# Reshaping a minibinder against a Streptomyces protein

The target was a recombinase-like domain-containing protein from Streptomyces, and the sequence used may represent just one domain of it. Its binding site was mostly helical, with hydrophobic side chains lying among charged residues, histidines and a few loop positions.

Target sequence: MTTDTWPYLDPHQSRHHEPTPYELKLARTLEEIFTRDGHDLADVVAGLNARQVHTPAGEPWTEETFRTEMHRLGA

Starting minibinder, 79 residues long: SLAMLILSIPYIKFVYNGESEEEKKKAYTEALVNYGGVSEDDAREIIEEAFETGDYEAIKKKYPDYSEVIRLLEIFLRN

Predicted starting complex, target first:
Amino acid sequence: MTTDTWPYLDPHQSRHHEPTPYELKLARTLEEIFTRDGHDLADVVAGLNARQVHTPAGEPWTEETFRTEMHRLGA
Amino acid sequence: SLAMLILSIPYIKFVYNGESEEEKKKAYTEALVNYGGVSEDDAREIIEEAFETGDYEAIKKKYPDYSEVIRLLEIFLRN
Repeated sequence: MTTDTWPYLDPHQSRHHEPTPYELKLARTLEEIFTRDGHDLADVVAGLNARQVHTPAGEPWTEETFRTEMHRLGA
Repeated sequence: SLAMLILSIPYIKFVYNGESEEEKKKAYTEALVNYGGVSEDDAREIIEEAFETGDYEAIKKKYPDYSEVIRLLEIFLRN
């Protein structure tokens, strides 16, 4: 087993044992966006909002809030 | 889990941004190991081949047990 753990997550972290329903929905939506729409941050934000997949607070995504959320999920 | 693998990719692309291609390859390799159930050696070879050739069908044939993981890589990493 490698000790070179990506700073996002490591194999022994207790914070993310299973993906939450929120995380599952986000992951599935991202797969669809990258398949059908595009790969840039603007494409991701537009794609999430067009599909009515909003932040945990129920707000439309912005580039800033998406980056912040990805950082939080990775921290 | 494959969901956690998928979520790691936008982090690498948009938050981890500014790192060299070699550092990104290392991050993707680690994600395959941690979330994709791929051995370290196979993950490194898969990622290197993906960046060098972009021929995901050939990679799937070489690593048939990882075909679903490789399909996801194609979706997120293709040009």

In the starting model, the binder's first helix lay along target residues including Pro19, Leu26, Ala27, Phe34, Phe66 and Met70, while its fifth helix met the stretch around Glu31 and Phe34. All structures and binding changes here came from computer prediction, and none was measured in an experiment.

Each design made one replacement in the template, meaning the best design up to that point. A replacement was carried forward only if it improved predicted binding.

## Phe14 to Val

Replacing the binder's Phe14 with valine sent computed binding sharply down. From the first helix, the phenylalanine had nestled among target Phe34, Asp40, Leu41, Val44 and Phe66, with its backbone hydrogen-bonded to Arg67. With valine, the binder could not be placed reliably, so no new contacts could be read. The short side chain probably left this largely hydrophobic pocket unfilled.

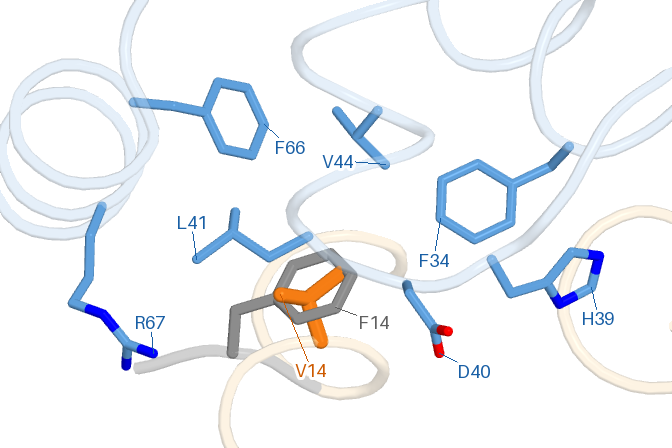
Phe14 to Val, with the old side chain in gray, the new one in orange and target residues, including Phe34, Leu41 and Phe66, in blue. The close-ups each come from a single predicted structure, whose polar contacts are dashed; some don't hold up in repeat predictions, and the text doesn't count them.

## Ser8 to Gln

With glutamine in place of Ser8, the design was predicted to bind better. Serine, on the first helix, had made no consistent contact with the target. The longer glutamine formed a hydrogen bond to the backbone of target Gly74, suggesting that a polar group needed extra reach to be useful here. Binder Met4 also gained contact with target Glu23. This design became the template.

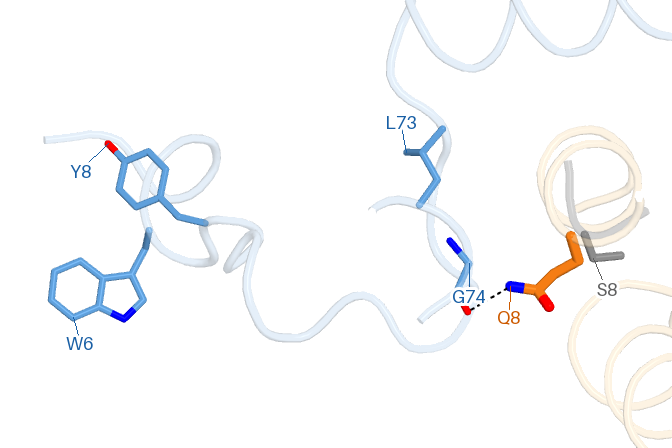
Ser8 to Gln, shown with target Trp6, Tyr8, Leu73 and Gly74.

## Ile12 to Val

Trimming Ile12 to valine lowered computed binding. Neither side chain at this first-helix position held a lasting contact with the target, so the contacts did not explain the loss. The extra carbon may have supported the binder's own fold.

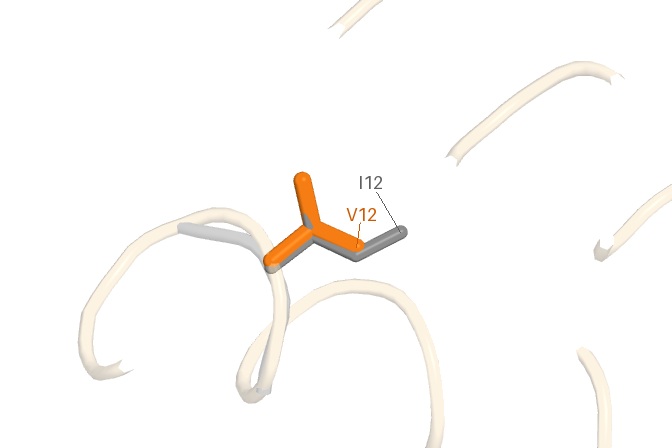
Ile12 to Val, with no target residue near enough to be drawn.

## Leu7 to Met

The design carrying methionine instead of Leu7 was predicted to bind much worse. Leucine had rested against target Glu23, Leu26 and Ala27. Methionine kept Leu26 and Ala27 but traded Glu23 for Leu73, and a turn earlier on the first helix, binder Met4 lost touch with target Pro19 and Glu23. Both side chains are hydrophobic, so leucine's branched shape seemed to matter.

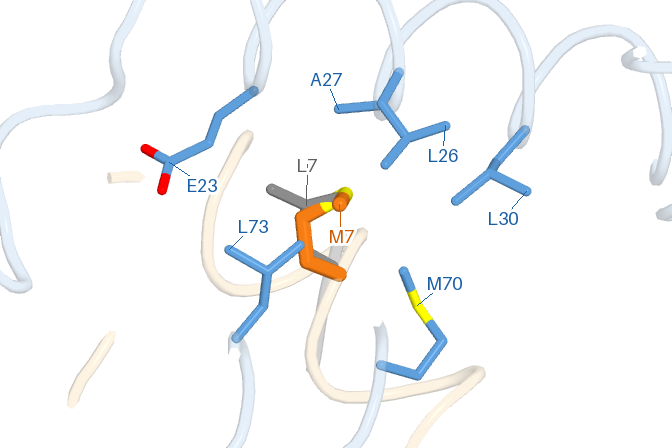
Leu7 to Met among target Glu23, Leu26, Ala27 and Leu73.

## Pro10 to Val

Computed binding went up when Pro10 became valine. The new side chain preserved proline's contacts with target Phe66 and Met70 and added Leu30. It plausibly filled this hydrophobic patch more fully, and it gave the first helix a backbone NH group that proline lacks.

The gain came despite losses elsewhere: binder Leu72 left target Glu31, and the hydrogen bonds from binder Ile75 to target His39 and from binder Arg78 to target Thr35 disappeared. Val10 joined Gln8 in the template.

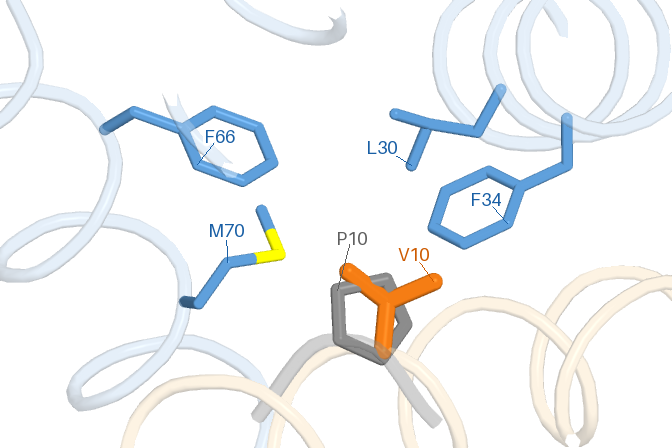
Pro10 to Val beside target Leu30, Phe34, Phe66 and Met70.

## Ile75 to Ser

Changing Ile75 to serine, on the fifth helix, weakened predicted binding. Isoleucine had leaned on target Phe34, whereas serine only grazed Phe34 and His39. A small polar group was presumably a poor cover for the aromatic ring.

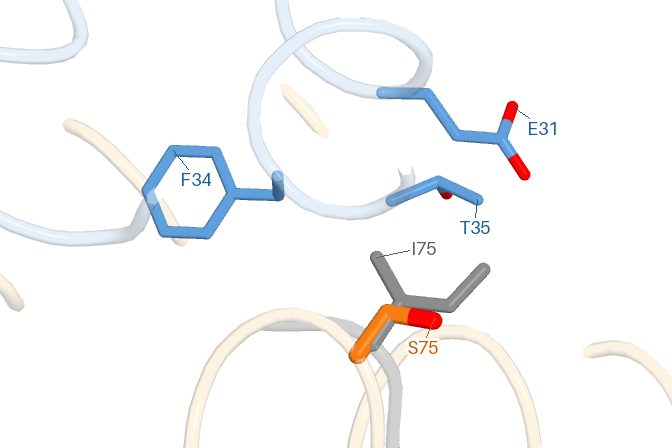
Ile75 to Ser, with target Glu31, Phe34 and Thr35.

## Ile6 to Trp

Tryptophan in place of Ile6 brought a large drop in computed binding. On the first helix, isoleucine had touched target Ala27, while tryptophan instead lay against Glu31 and hydrogen-bonded to it. Binder Lys13 and Ile75 picked up contacts with target His39, but binder Phe76 lost target Leu30 and Glu31, and Gln8 lost its bond to target Gly74. The bulky ring may have disturbed how the two helices sat on the site.

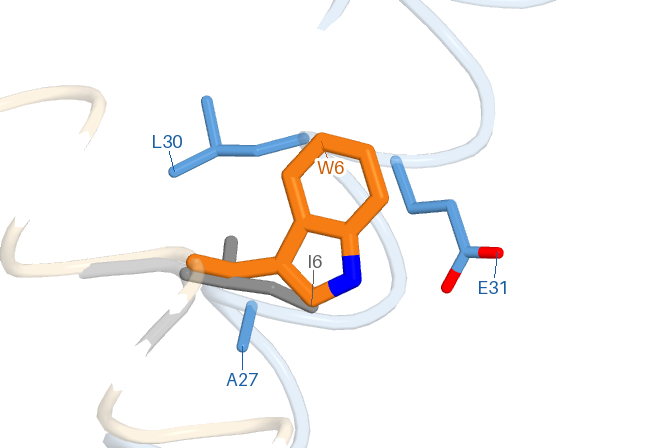
Ile6 to Trp next to target Ala27, Leu30 and Glu31.

## Met4 to Phe

Swapping Met4 for phenylalanine left computed binding about the same. Near the start of the first helix, methionine had contacted target Pro19 and Glu23. The ring lay against His17, Glu18 and Pro19, and binder Leu72 regained target Glu31. This edge of the site apparently accepted either arrangement, and the template kept methionine.

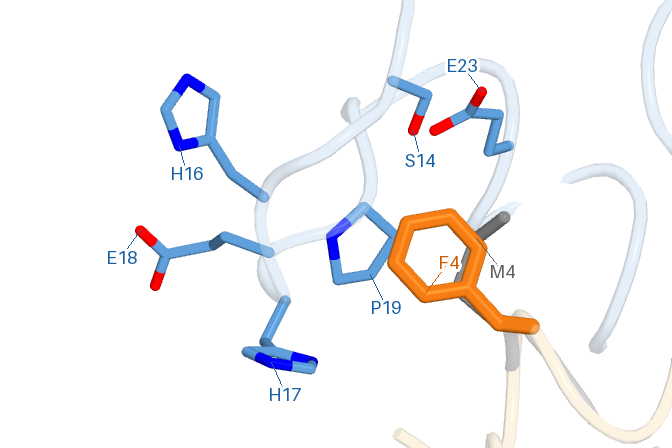
Met4 to Phe, with target residues including His17, Glu18, Pro19 and Glu23.

## Phe14 to Trp

Enlarging Phe14 to tryptophan gave a design predicted to bind far worse. The new ring retained the pocket contacts and added target His39, while binder Gln8 settled against target Gly74. However, the backbone hydrogen bond to target Arg67 was gone. Together with the valine result, this suggested a pocket sized for phenylalanine, where a larger ring fitted only by shifting the backbone.

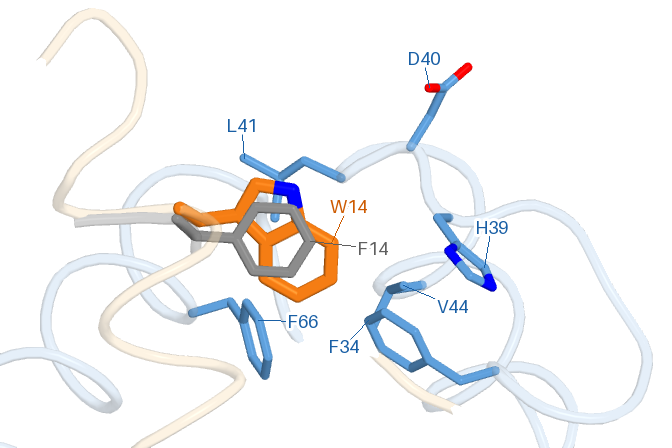
Phe14 to Trp amid target Phe34, His39, Asp40, Leu41, Val44 and Phe66.

## Lys13 to Trp

When Lys13 was replaced with tryptophan, computed binding went down. Lysine had reached from the first helix to target Phe34. Tryptophan kept that contact, lay against target His39 and hydrogen-bonded to its backbone. Binder Val10, Phe14 and Ile75 also gained contacts in that region, though binder Val15 lost target His71. With so much apparently gained, the contacts offered no clear reason for the decline.

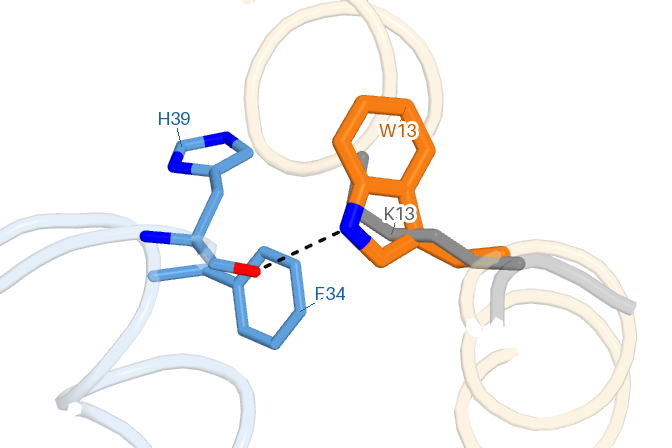
Lys13 to Trp alongside target Phe34 and His39.

## Ile6 to Glu

Predicted binding was essentially unchanged by replacing Ile6 with glutamate. The contact with target Ala27 survived, although the new negative charge sat near target Glu31 and binder Gln8 lost its bond to target Gly74. Neither apparent drawback registered in the outcome, so position 6 did not seem to require a hydrophobic residue. Isoleucine stayed in the template.

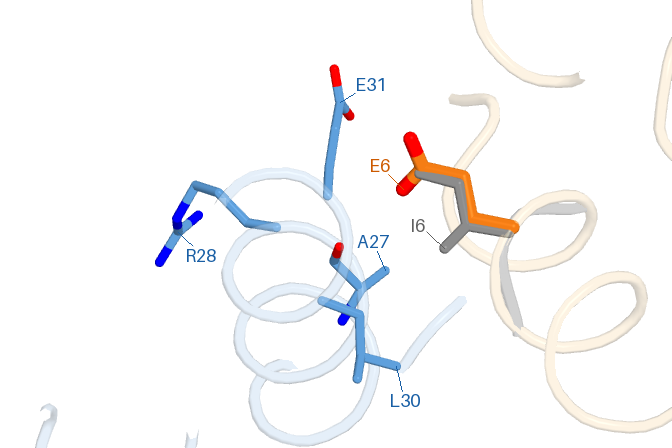
Ile6 to Glu, shown with target Ala27, Arg28, Leu30 and Glu31.

## Phe76 to Met

With methionine replacing Phe76, the design was expected to bind worse. The fifth-helix ring had spanned target Leu30, Glu31 and Phe34, of which methionine reached only Phe34. Binder Ile6, Val10 and Leu72 gained contacts, but binder Gln8, Tyr11 and Phe14 lost their links to target Gly74, Met70 and Phe66, respectively. The broad, rigid ring may have both covered its own patch and helped position the first helix.

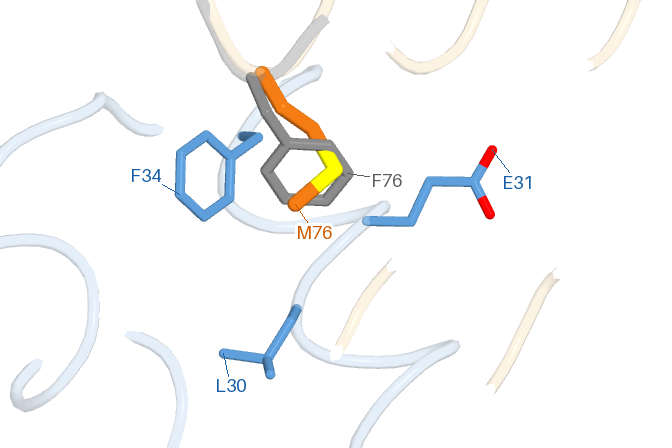
Phe76 to Met beside target Leu30, Glu31 and Phe34.

## Ile6 to Tyr

Computed binding fell steeply when Ile6 became tyrosine. The side chain still touched target Ala27 and added both packing and a hydrogen bond with Glu31, so the contacts alone did not account for the fall. Since tryptophan had fared similarly and glutamate had been tolerated, aromatic bulk was the likeliest problem.

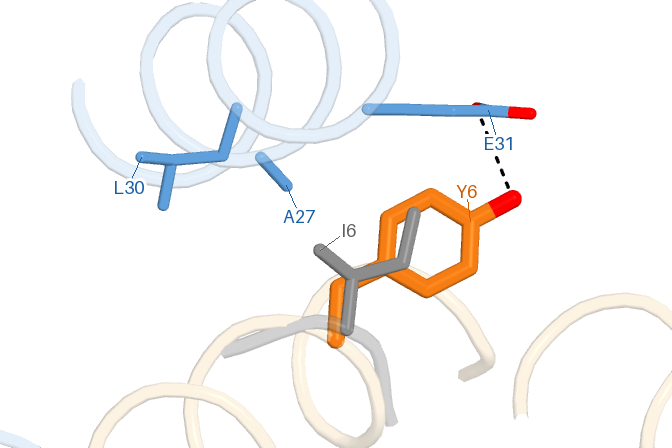
Ile6 to Tyr near target Ala27, Leu30 and Glu31.

## Gln8 to Ser

Returning Gln8 to the original serine made predicted binding worse. The hydrogen bond to the backbone of target Gly74 vanished, and serine found no stable partner on the target. This supported the idea that glutamine's reach remained useful with Val10 present.

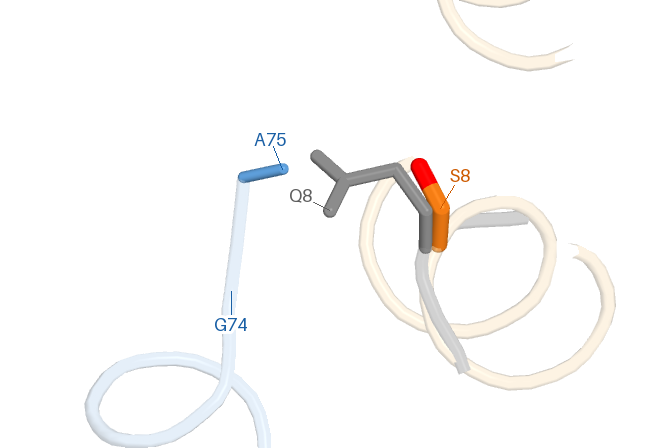
Gln8 to Ser, with target Gly74 and Ala75.

## Val15 to Phe

Putting phenylalanine in place of Val15 reduced computed binding greatly. In the template, this first-helix valine had rested on target His71. The ring contacted Arg67 and Met70 instead, and binder Gln8 lost its bond to target Gly74. There was probably too little room for a large side chain against this target helix.

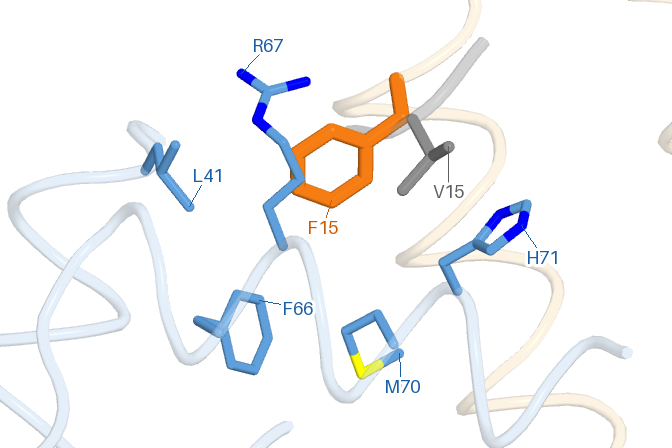
Val15 to Phe, with target residues including Arg67, Met70 and His71.

## Leu7 to Phe

The replacement of Leu7 with phenylalanine was predicted to make binding much worse. The ring kept leucine's contacts with target Glu23, Leu26 and Ala27 and extended to Leu30, Met70 and Leu73. Meanwhile binder Val10 lost target Leu30, hinting that the two side chains competed for space. As with methionine, a hydrophobic residue of another shape appeared unable to reproduce leucine's fit.

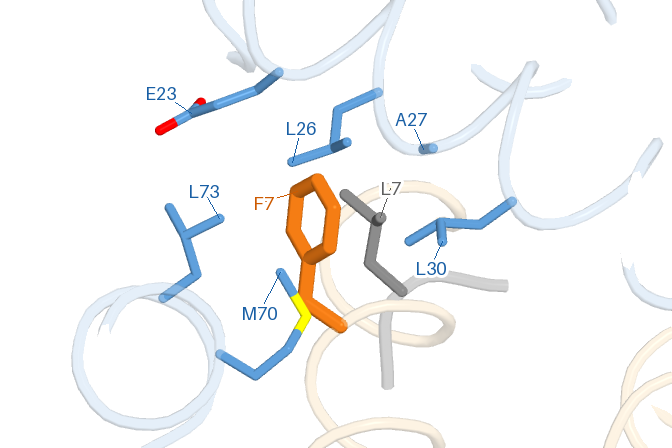
Leu7 to Phe among target Glu23, Leu26, Ala27, Leu30, Met70 and Leu73.

## The resulting design

The best design combined Ser8 to Gln with Pro10 to Val. It was predicted to bind far better than the starting minibinder, and its interface was modelled with confidence.

Final sequence: SLAMLILQIVYIKFVYNGESEEEKKKAYTEALVNYGGVSEDDAREIIEEAFETGDYEAIKKKYPDYSEVIRLLEIFLRN

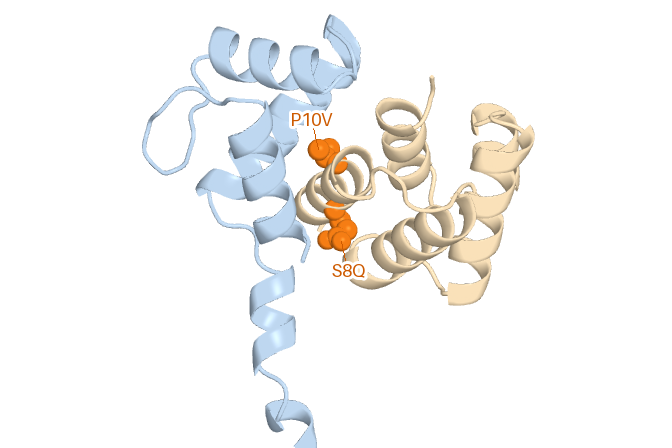
The whole final complex, with the target in pale blue, the binder in pale orange and the changed side chains, Gln8 and Val10, as orange spheres.

## What this target wants from a binder

The predictions favored a first helix with closely fitted hydrophobic side chains: leucine at position 7 against target Leu26 and Ala27, valine at 10 against Leu30, Phe66 and Met70, phenylalanine at 14 in the pocket around Leu41 and Val44, and a compact valine at 15 beside His71. At position 8, they preferred glutamine, a polar residue long enough to reach the backbone of target Gly74. Binder Ile12 and Lys13 each fared better than the one alternative tried.

On the fifth helix, the predictions favored hydrophobic Ile75 and aromatic Phe76 around target Phe34. Binder Tyr11 and the salt bridge from binder Arg71 to target Glu31 also belonged to the modelled interface, though their importance was untested. There was some freedom at position 4, which accepted phenylalanine, and at position 6, which accepted glutamate.

The predictions argued against shrinking positions 14 or 75, removing the ring at 76, exchanging Leu7 for methionine, enlarging Phe14, or introducing large aromatics at 6, 7, 13 or 15. Bigger side chains often touched more of the target while computed binding fell, so a matching shape appeared to count for more than added contact.